Client: My target is the omega subunit of DNA-directed RNA polymerase from Rhodopirellula baltica: MLEELKEEEIVNKIGGRFKLSTLIQKRLVQLNQGSRALVSVDTHDKMSIVLQEIVQDKIFLNMENEIETVDDLDAIVAASEAPELDPSDL

My starting design is a 69-residue minibinder: SMELKEFKSRLNKAKNKAIRKIRAIKSDSDRTKDLIINLFLTFVDTLVEGFKSDPEKGEEMLFTFEELV

Backbone model:
């Protein structure tokens, strides 16, 4: 089934080839500024890393065309669920 | 400003260098490399279209791309 996965399906999921280009360009800037890669591959080539991150669904563009990662989304969800005050901590 | 012919020539050189690096990744299957290369070629096509629409911005993207590959 993965054998038939095509770049067209990934491009459509992202929102088109220009959104794909925006995602790649912005992520390259982030990696060049020292952001941590979200995939384990045996390369230091930033272009290869970004493309791998896209294939593995680790990065995406939000509604404001800003990069979000799966880890950032999980952190945002956890923060929005901030623990309620424990009565014993008063 | 840069002509389209020169832009394509320089882009093609950087493109071929990037493809060699993608194919050199030992941890990926050939099928995964082919998928990655197809996504990459889609990106390269957008750089050509971007240059046609905004040559100054396209030149900046080419310089950035050449530095990263």
């Amino acid at each position: 089934m993965l054998e038939e996965l095509k770049e067209e399906e990934i491009v459509n999921k992202i929102g088109g080839r220009f959104k794909l280009s925006t995602l790649i360009q912005k992520r390259l800037v982030q990696l060049n500024q020292g952001s941590r890669a979200l995939v384990s591959v045996d390369t230091h080539d930033k272009m290869s890393i970004v493309l791998q991150e896209i294939v593995q669904d680790k990065i995406f563009l939000n509604m404001e065309n800003e990069i979000e990662t799966v880890d950032d989304l999980d952190a945002i969800v956890a923060a929005s669920e901030a623990p309620e005050l424990d009565p014993s901590d008063l | 400003s840069m002509e389209l012919k020169e832009f394509k020539s320089r882009l093609n050189k950087a493109k071929n260098k990037a493809i060699r690096k993608i194919r050199a990744i030992k941890s990926d299957s050939d099928r995964t490399k082919d998928l990655i290369i197809n996504l990459f070629l889609t990106f390269v096509d957008t750089l050509v279209e971007g240059f046609k629409s905004d040559p100054e911005k396209g030149e900046e993207m080419l310089f950035t791309f050449e530095e990263l590959v």

How does it sit?

Consultant: All the structures and binding effects here are computed, not measured. The binder's second helix lies along the target's helices, with Leu35 and Leu39 at target Ile10, Ile36 and Phe40 at target Leu51, and Phe43 against target Ile24 and Met47. The third helix meets target Gln25, Leu28 and Met47, while binder Lys21 and the following loop hold the target's loop from Asp42 to Asp45. This design is our initial reference.

Client: Is Asn38Arg with Leu68Val a neutral change as far as binding goes?

Consultant: No, it's predicted to be beneficial, and this mutant becomes the reference. On the second helix, Asn38 touches only target Glu7, whereas arginine also reaches Glu3 and forms a salt bridge with Glu4. On the third, Val68 keeps target Leu28 and Lys46 but loses Asn32. A positive charge plausibly suits that acidic patch, though the swaps come together and neither can take the credit.

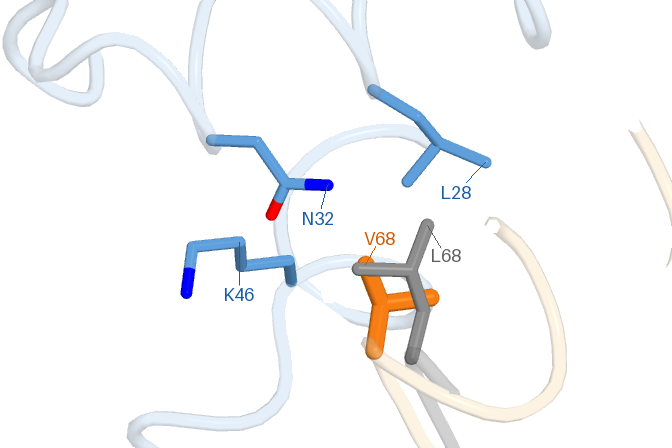
Leu68Val beside target Leu28, Asn32 and Lys46, with the old side chain gray, the new one orange and target residues blue. Each close-up shows one of several predicted models, with close polar atoms joined by dashes; some don't hold up in repeat predictions, and the text doesn't count them.

Client: Does Arg31Ser with Leu39Ile weaken or strengthen binding?

Consultant: Neither; predicted binding is steady, and the reference stays. Both sit on the second helix. Serine touches target Glu3 as arginine does, while position 39 keeps target Ile10 and trades Glu7 for Leu20.

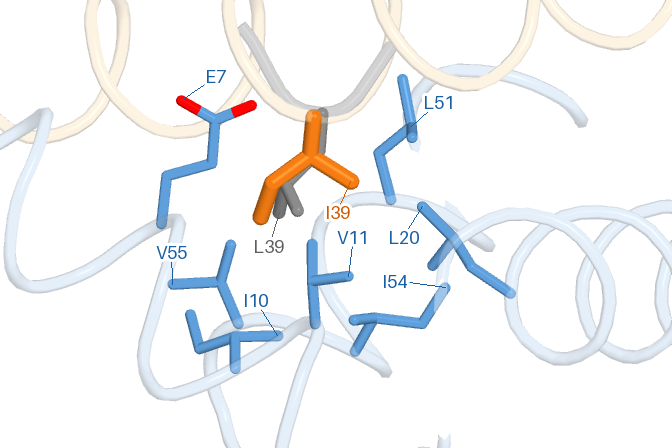
Leu39Ile among target Glu7, Ile10 and Leu20.

Client: Would Arg38Tyr with Phe65Tyr help or hurt the interaction?

Consultant: Hurt, and badly, by prediction. The mutant can't be placed reliably on the target, so its contacts are unknown. Tyr38 gives up the charge that pairs with target Glu4, and Tyr65 adds a hydroxyl to a ring resting on target Met47. Either could be costly.

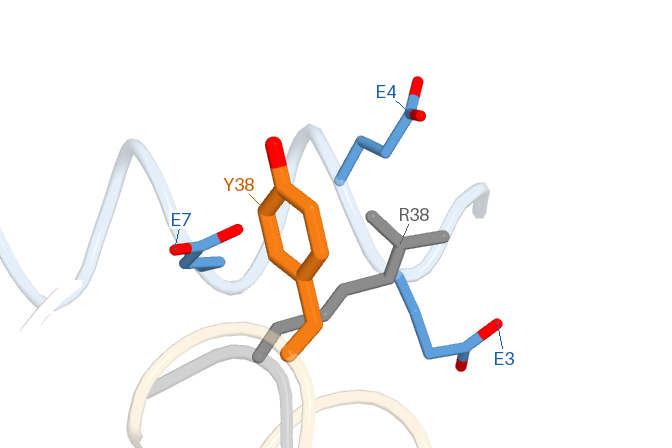
Arg38Tyr laid onto the reference's pose, near target Glu3, Glu4 and Glu7.

Client: Is Ile36Met with Phe40Leu neutral for binding?

Consultant: No, it's modelled as an improvement, and both swaps join the reference. Met36 retains target Leu51 and Gln52 and adds Ser48, while the smaller Leu40 keeps target Met47 but leaves Leu51. The two are a helical turn apart, so a flexible methionine and a slimmer neighbour may share this largely hydrophobic surface more comfortably.

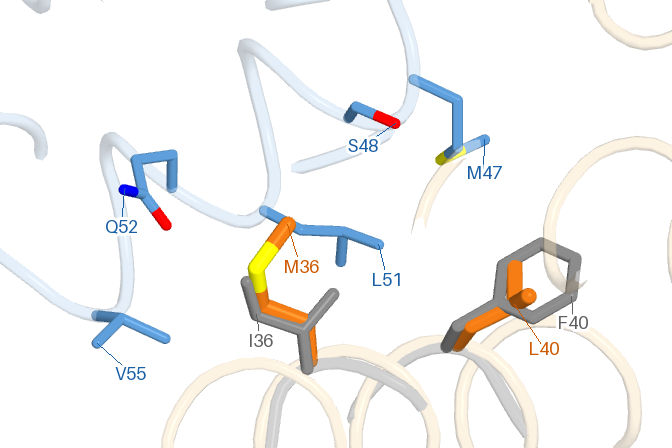
Ile36Met and Phe40Leu facing target Met47, Ser48, Leu51 and Gln52.

Client: Does Phe43Val with Thr46Tyr weaken or strengthen the hold on the target?

Consultant: It weakens the predicted hold. Val43 still touches target Ser21 and Ile24 but falls short of Gln25 and Met47. Tyr46 loses threonine's hydrogen bond to target Ser21 and its contact with Arg17. This stretch of the second helix seems to prefer its original sizes, though I can't divide the blame.

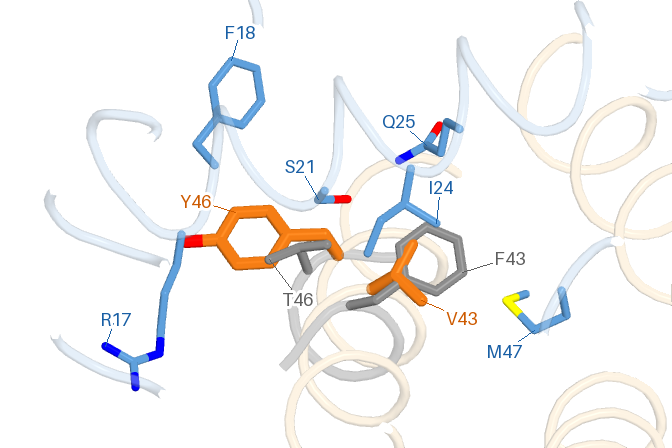
Phe43Val and Thr46Tyr with target Arg17, Phe18, Ser21, Ile24, Gln25 and Met47.

Client: Would Leu39Val with Thr42Leu help or hurt?

Consultant: Neither, really, in the predictions, so neither is kept. Val39 exchanges target Ile10 for Leu51. Leu42 touches target Glu7 without threonine's hydrogen bond, and loses Arg17. Gains elsewhere, including a salt bridge from binder Arg38 to target Glu7, may compensate.

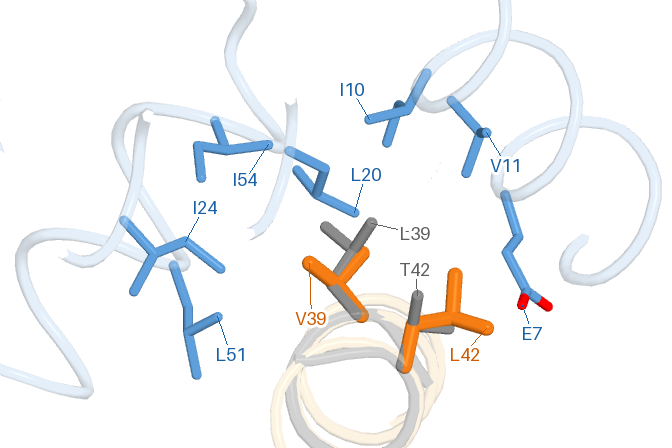
Leu39Val and Thr42Leu near target Glu7, Ile10, Leu20 and Leu51.

Client: Is Lys26Leu with Phe65Val a neutral change?

Consultant: Yes, it's computed to be neutral, and the reference stands. In the loop, position 26 loses its backbone hydrogen bond to target Asp42. Val65 still reaches target Met47 without a ring, and binder Val68 gains backbone hydrogen bonds with target Lys46 and Met47, perhaps balancing the loss.

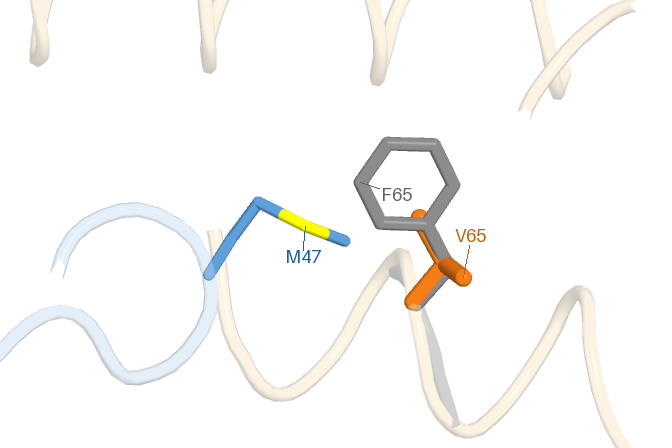
Phe65Val next to target Met47.

Client: Does Val69Ser weaken or strengthen binding?

Consultant: It strengthens predicted binding and enters the reference. The binder's terminal valine only grazes target Asp45 and Met47, and serine makes no lasting contact, so the effect looks indirect. Binder Lys21 gains a salt bridge to target Asp45 and binder Thr64 a hydrogen bond to target Gln25, although binder Thr46 loses its bond to target Ser21. A small polar end may let the third helix settle differently.

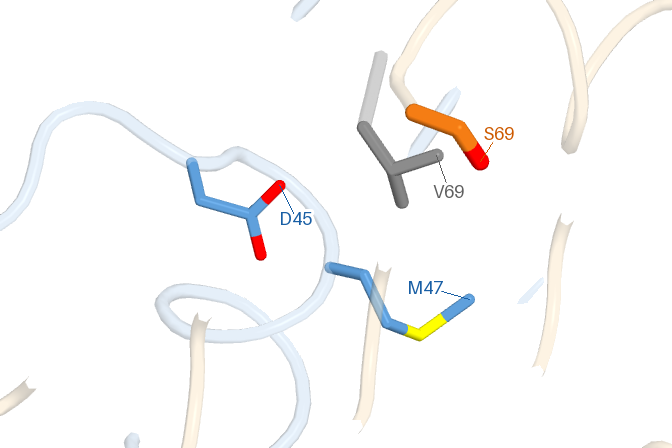
Val69Ser near target Asp45 and Met47.

Client: Would Leu40Ser help or hurt the interaction?

Consultant: Neither, as modelled, so leucine stays. Serine only skims target Met47, where leucine rests firmly, and the binder's loop loses its hydrogen bonds to target Asp42. The contacts don't explain why that costs so little.

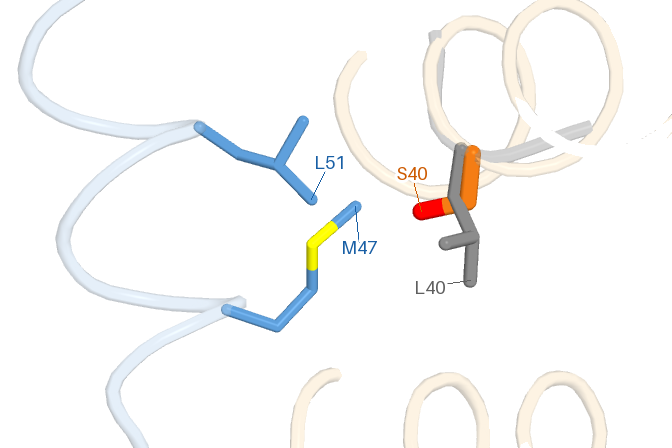
Leu40Ser opposite target Met47 and Leu51.

Client: Is Asp28Ala with Phe43Pro neutral as far as binding goes?

Consultant: No, it's predicted to be detrimental. Ala28, in the loop, lacks aspartate's hydrogen bond to target Gln52. Pro43 loses target Met47, as valine there does, and proline may also strain the helix. Both results suggest that the ring matters, but neither isolates it.

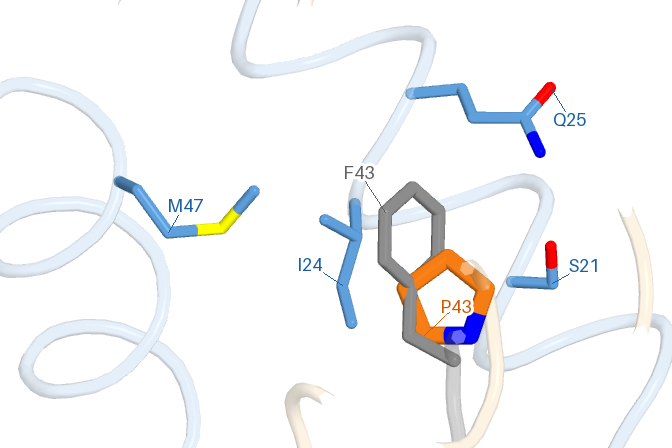
Phe43Pro with target Ser21, Ile24, Gln25 and Met47.

Client: Does Leu39Ile with Glu67Met weaken or strengthen binding?

Consultant: Neither; computed binding holds level, and the reference is unchanged. Ile39 adds target Leu20 and Leu51 to its contact with Ile10, while Met67, on the third helix, loses glutamate's hydrogen bond to target Asn32. These might cancel, or both might be minor.

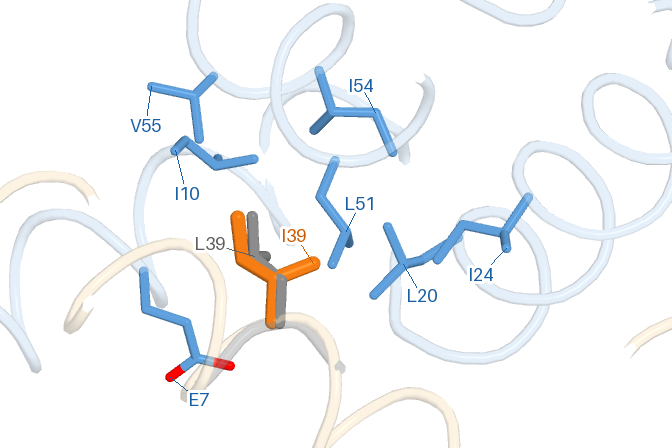
Leu39Ile amid target Ile10, Leu20 and Leu51.

Client: Would Leu35Val with Leu39Lys help or hurt?

Consultant: It's expected to hurt. Leu35 lies against target Lys6, Glu7, Ile10 and Val55, whereas the shorter valine merely brushes Val55. Lys39 leaves target Ile10 and puts a charge among target Leu20, Ile54 and Val55. Lost packing and a charge in oily surroundings are both plausible causes.

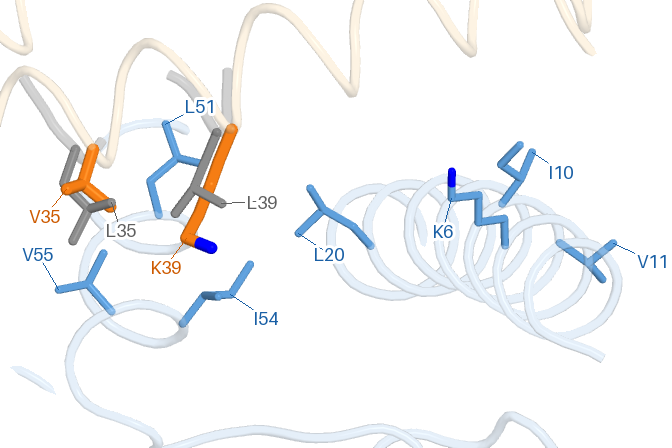
Leu35Val and Leu39Lys among target Lys6, Ile10, Leu20, Ile54 and Val55.

Client: Is Leu35Phe on its own a neutral change?

Consultant: No, predicted binding suffers. Phenylalanine touches the same target residues as leucine, but neighbouring binder Leu39 loses target Ile10. I'd infer that the ring crowds this spot, where shape matters as well as hydrophobicity.

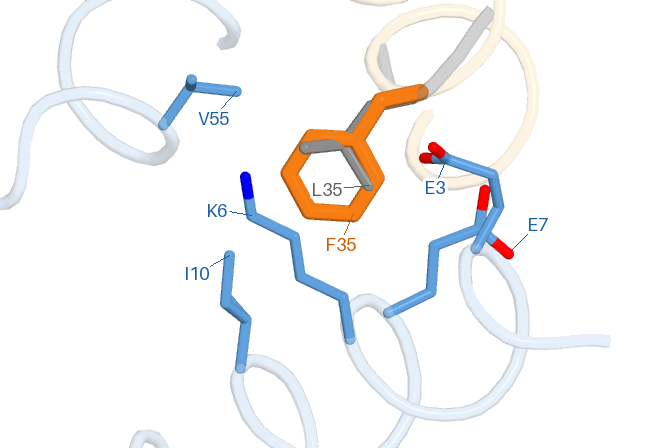
Leu35Phe against target Lys6, Glu7, Ile10 and Val55.

Client: Does Val68Trp weaken or strengthen binding?

Consultant: It weakens it in the predictions. Tryptophan keeps target Leu28 and Lys46 and adds a hydrogen bond to Asn32. However, binder Thr64 comes away from target Gln25, and binder Ser27 loses its backbone bond to target Asp42. The bulk may shift the binder enough to outweigh the local gain.

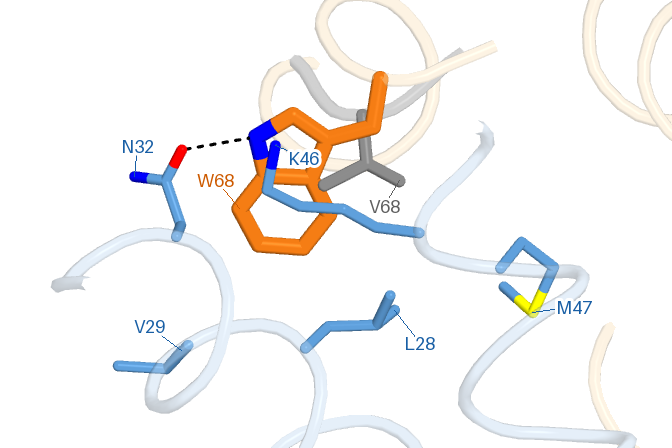
Val68Trp beside target Leu28, Asn32 and Lys46.

Client: Would Arg31Glu with Arg38Asn help or hurt?

Consultant: Neither, really, by prediction, and both arginines stay. The salt bridges to target Glu3 and Glu4 disappear, and Glu31 sits near the like-charged target Glu3, but it also pairs with target Lys6, which may compensate. So Arg38 looks dispensable, at least in this combination.

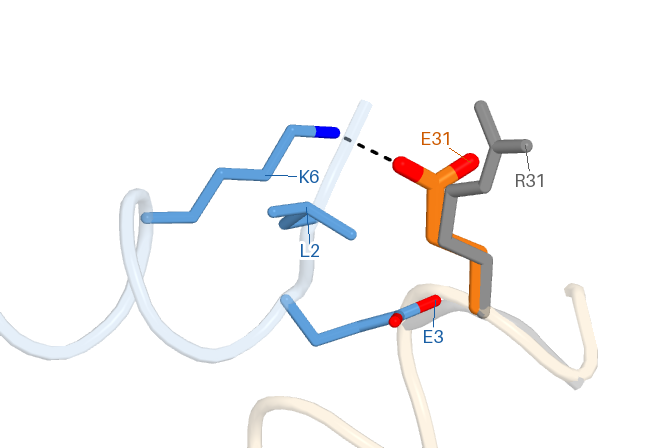
Arg31Glu near target Leu2, Glu3 and Lys6.

Client: Is Leu40Lys with Glu67Leu neutral for binding?

Consultant: No, it's predicted to be severely detrimental, and no trustworthy bound arrangement emerges. Leu67 can't make glutamate's hydrogen bond to target Asn32, but the Met67 mutant tolerates that loss. My suspicion therefore falls on the charge of Lys40 beside hydrophobic target Met47, where uncharged serine is accepted, though the pair can't prove it.

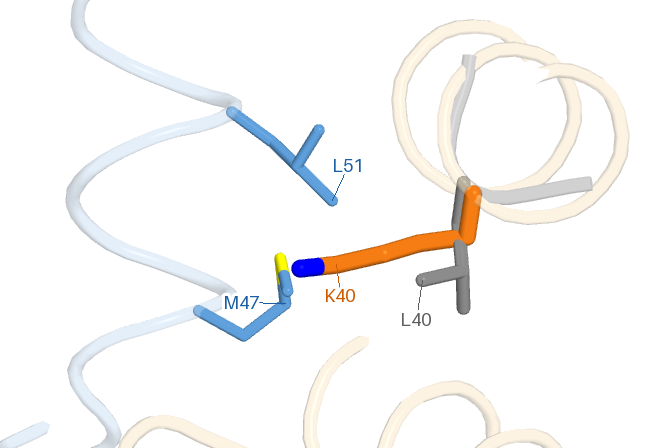
Leu40Lys laid onto the reference's pose, by target Met47 and Leu51.

Client: Does Asn16Asp with Ile25Gln weaken or strengthen binding?

Consultant: Neither; modelled binding is steady, so we keep the reference. Position 16, on the first helix, has no persistent target contact either way. In the loop, glutamine leans on target Thr43 as isoleucine does, suggesting that this contact needn't be hydrophobic.

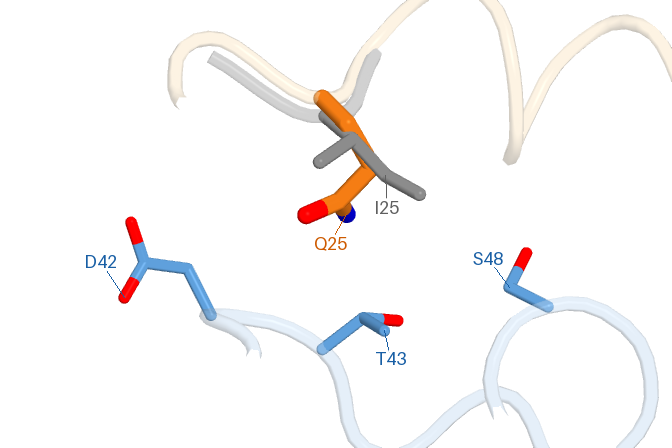
Ile25Gln with target Asp42, Thr43 and Ser48.

Client: Would Asp28His with Val68Thr help or hurt?

Consultant: It's expected to do neither, and isn't carried forward. His28 preserves the hydrogen bond to target Gln52, and Thr68, close to valine in shape, keeps target Leu28 and Lys46. The polar links to target Asp45 and Asn32 drop out with little apparent cost.

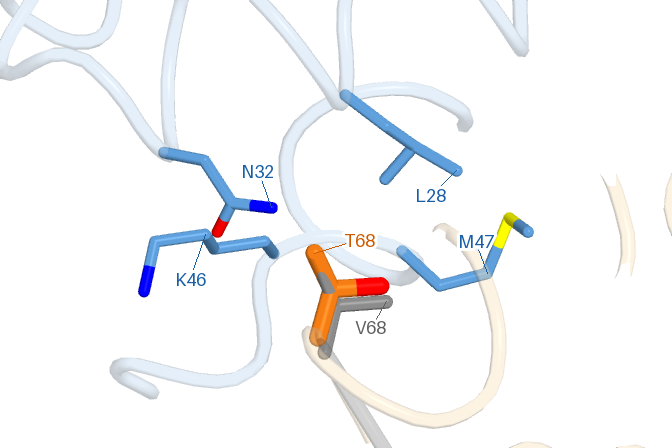
Val68Thr among target Leu28, Asn32, Lys46 and Met47.

Client: Is Ile22Leu with Glu67Arg a neutral change?

Consultant: Yes, neutral by prediction, so the reference holds. From the first helix, Leu22 settles against target Ser48 and Leu51, which isoleucine hardly reaches. In exchange, binder Met36 loses target Ser48, and Arg67 gives up the hydrogen bond to target Asn32.

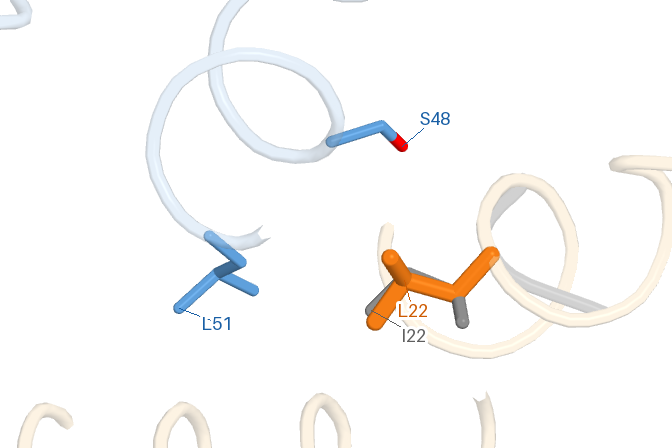
Ile22Leu facing target Ser48 and Leu51.

Client: Which design comes out best overall?

Consultant: The one carrying Ile36Met, Asn38Arg, Phe40Leu, Leu68Val and Val69Ser. Its predicted binding is far better than the start's, and its interface is modelled with confidence. Its sequence is: SMELKEFKSRLNKAKNKAIRKIRAIKSDSDRTKDLMIRLLLTFVDTLVEGFKSDPEKGEEMLFTFEEVS

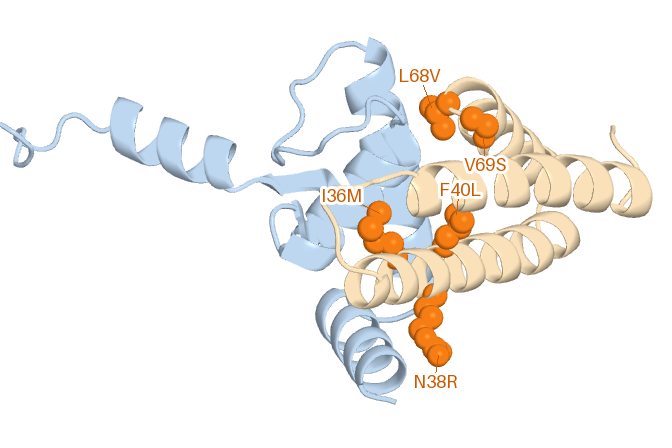
The whole final complex, with the target pale blue, the binder pale orange and side chains that differ from the start as orange spheres.

Client: So what does this target want from a binder?

Consultant: The predictions favor a fitted hydrophobic face on the second helix. That means leucine at 35 against target Ile10 and Val55, methionine at 36 by target Leu51, and leucine at 40 and phenylalanine at 43 by target Met47. Position 39 accepts leucine, isoleucine or valine, and 40 tolerates serine. On the third helix, they favor a compact residue at 68 against target Leu28 and Lys46, followed by serine at 69.

The polar rim looks more forgiving. The best design pairs Arg31 and Arg38 with target Glu3 and Glu4, and hydrogen-bonds to target Gln25, Asn32, Asp42 and Gln52, but several of these links can go without a predicted penalty.

The predictions disfavor phenylalanine at 35 and tryptophan at 68. With less certainty, because the swaps come in pairs, they also disfavor valine at 35, lysine at 39 or 40, valine or proline at 43, and tyrosine at 38, 46 or 65. Matching size and keeping charge off the hydrophobic face appear to matter more than adding contacts.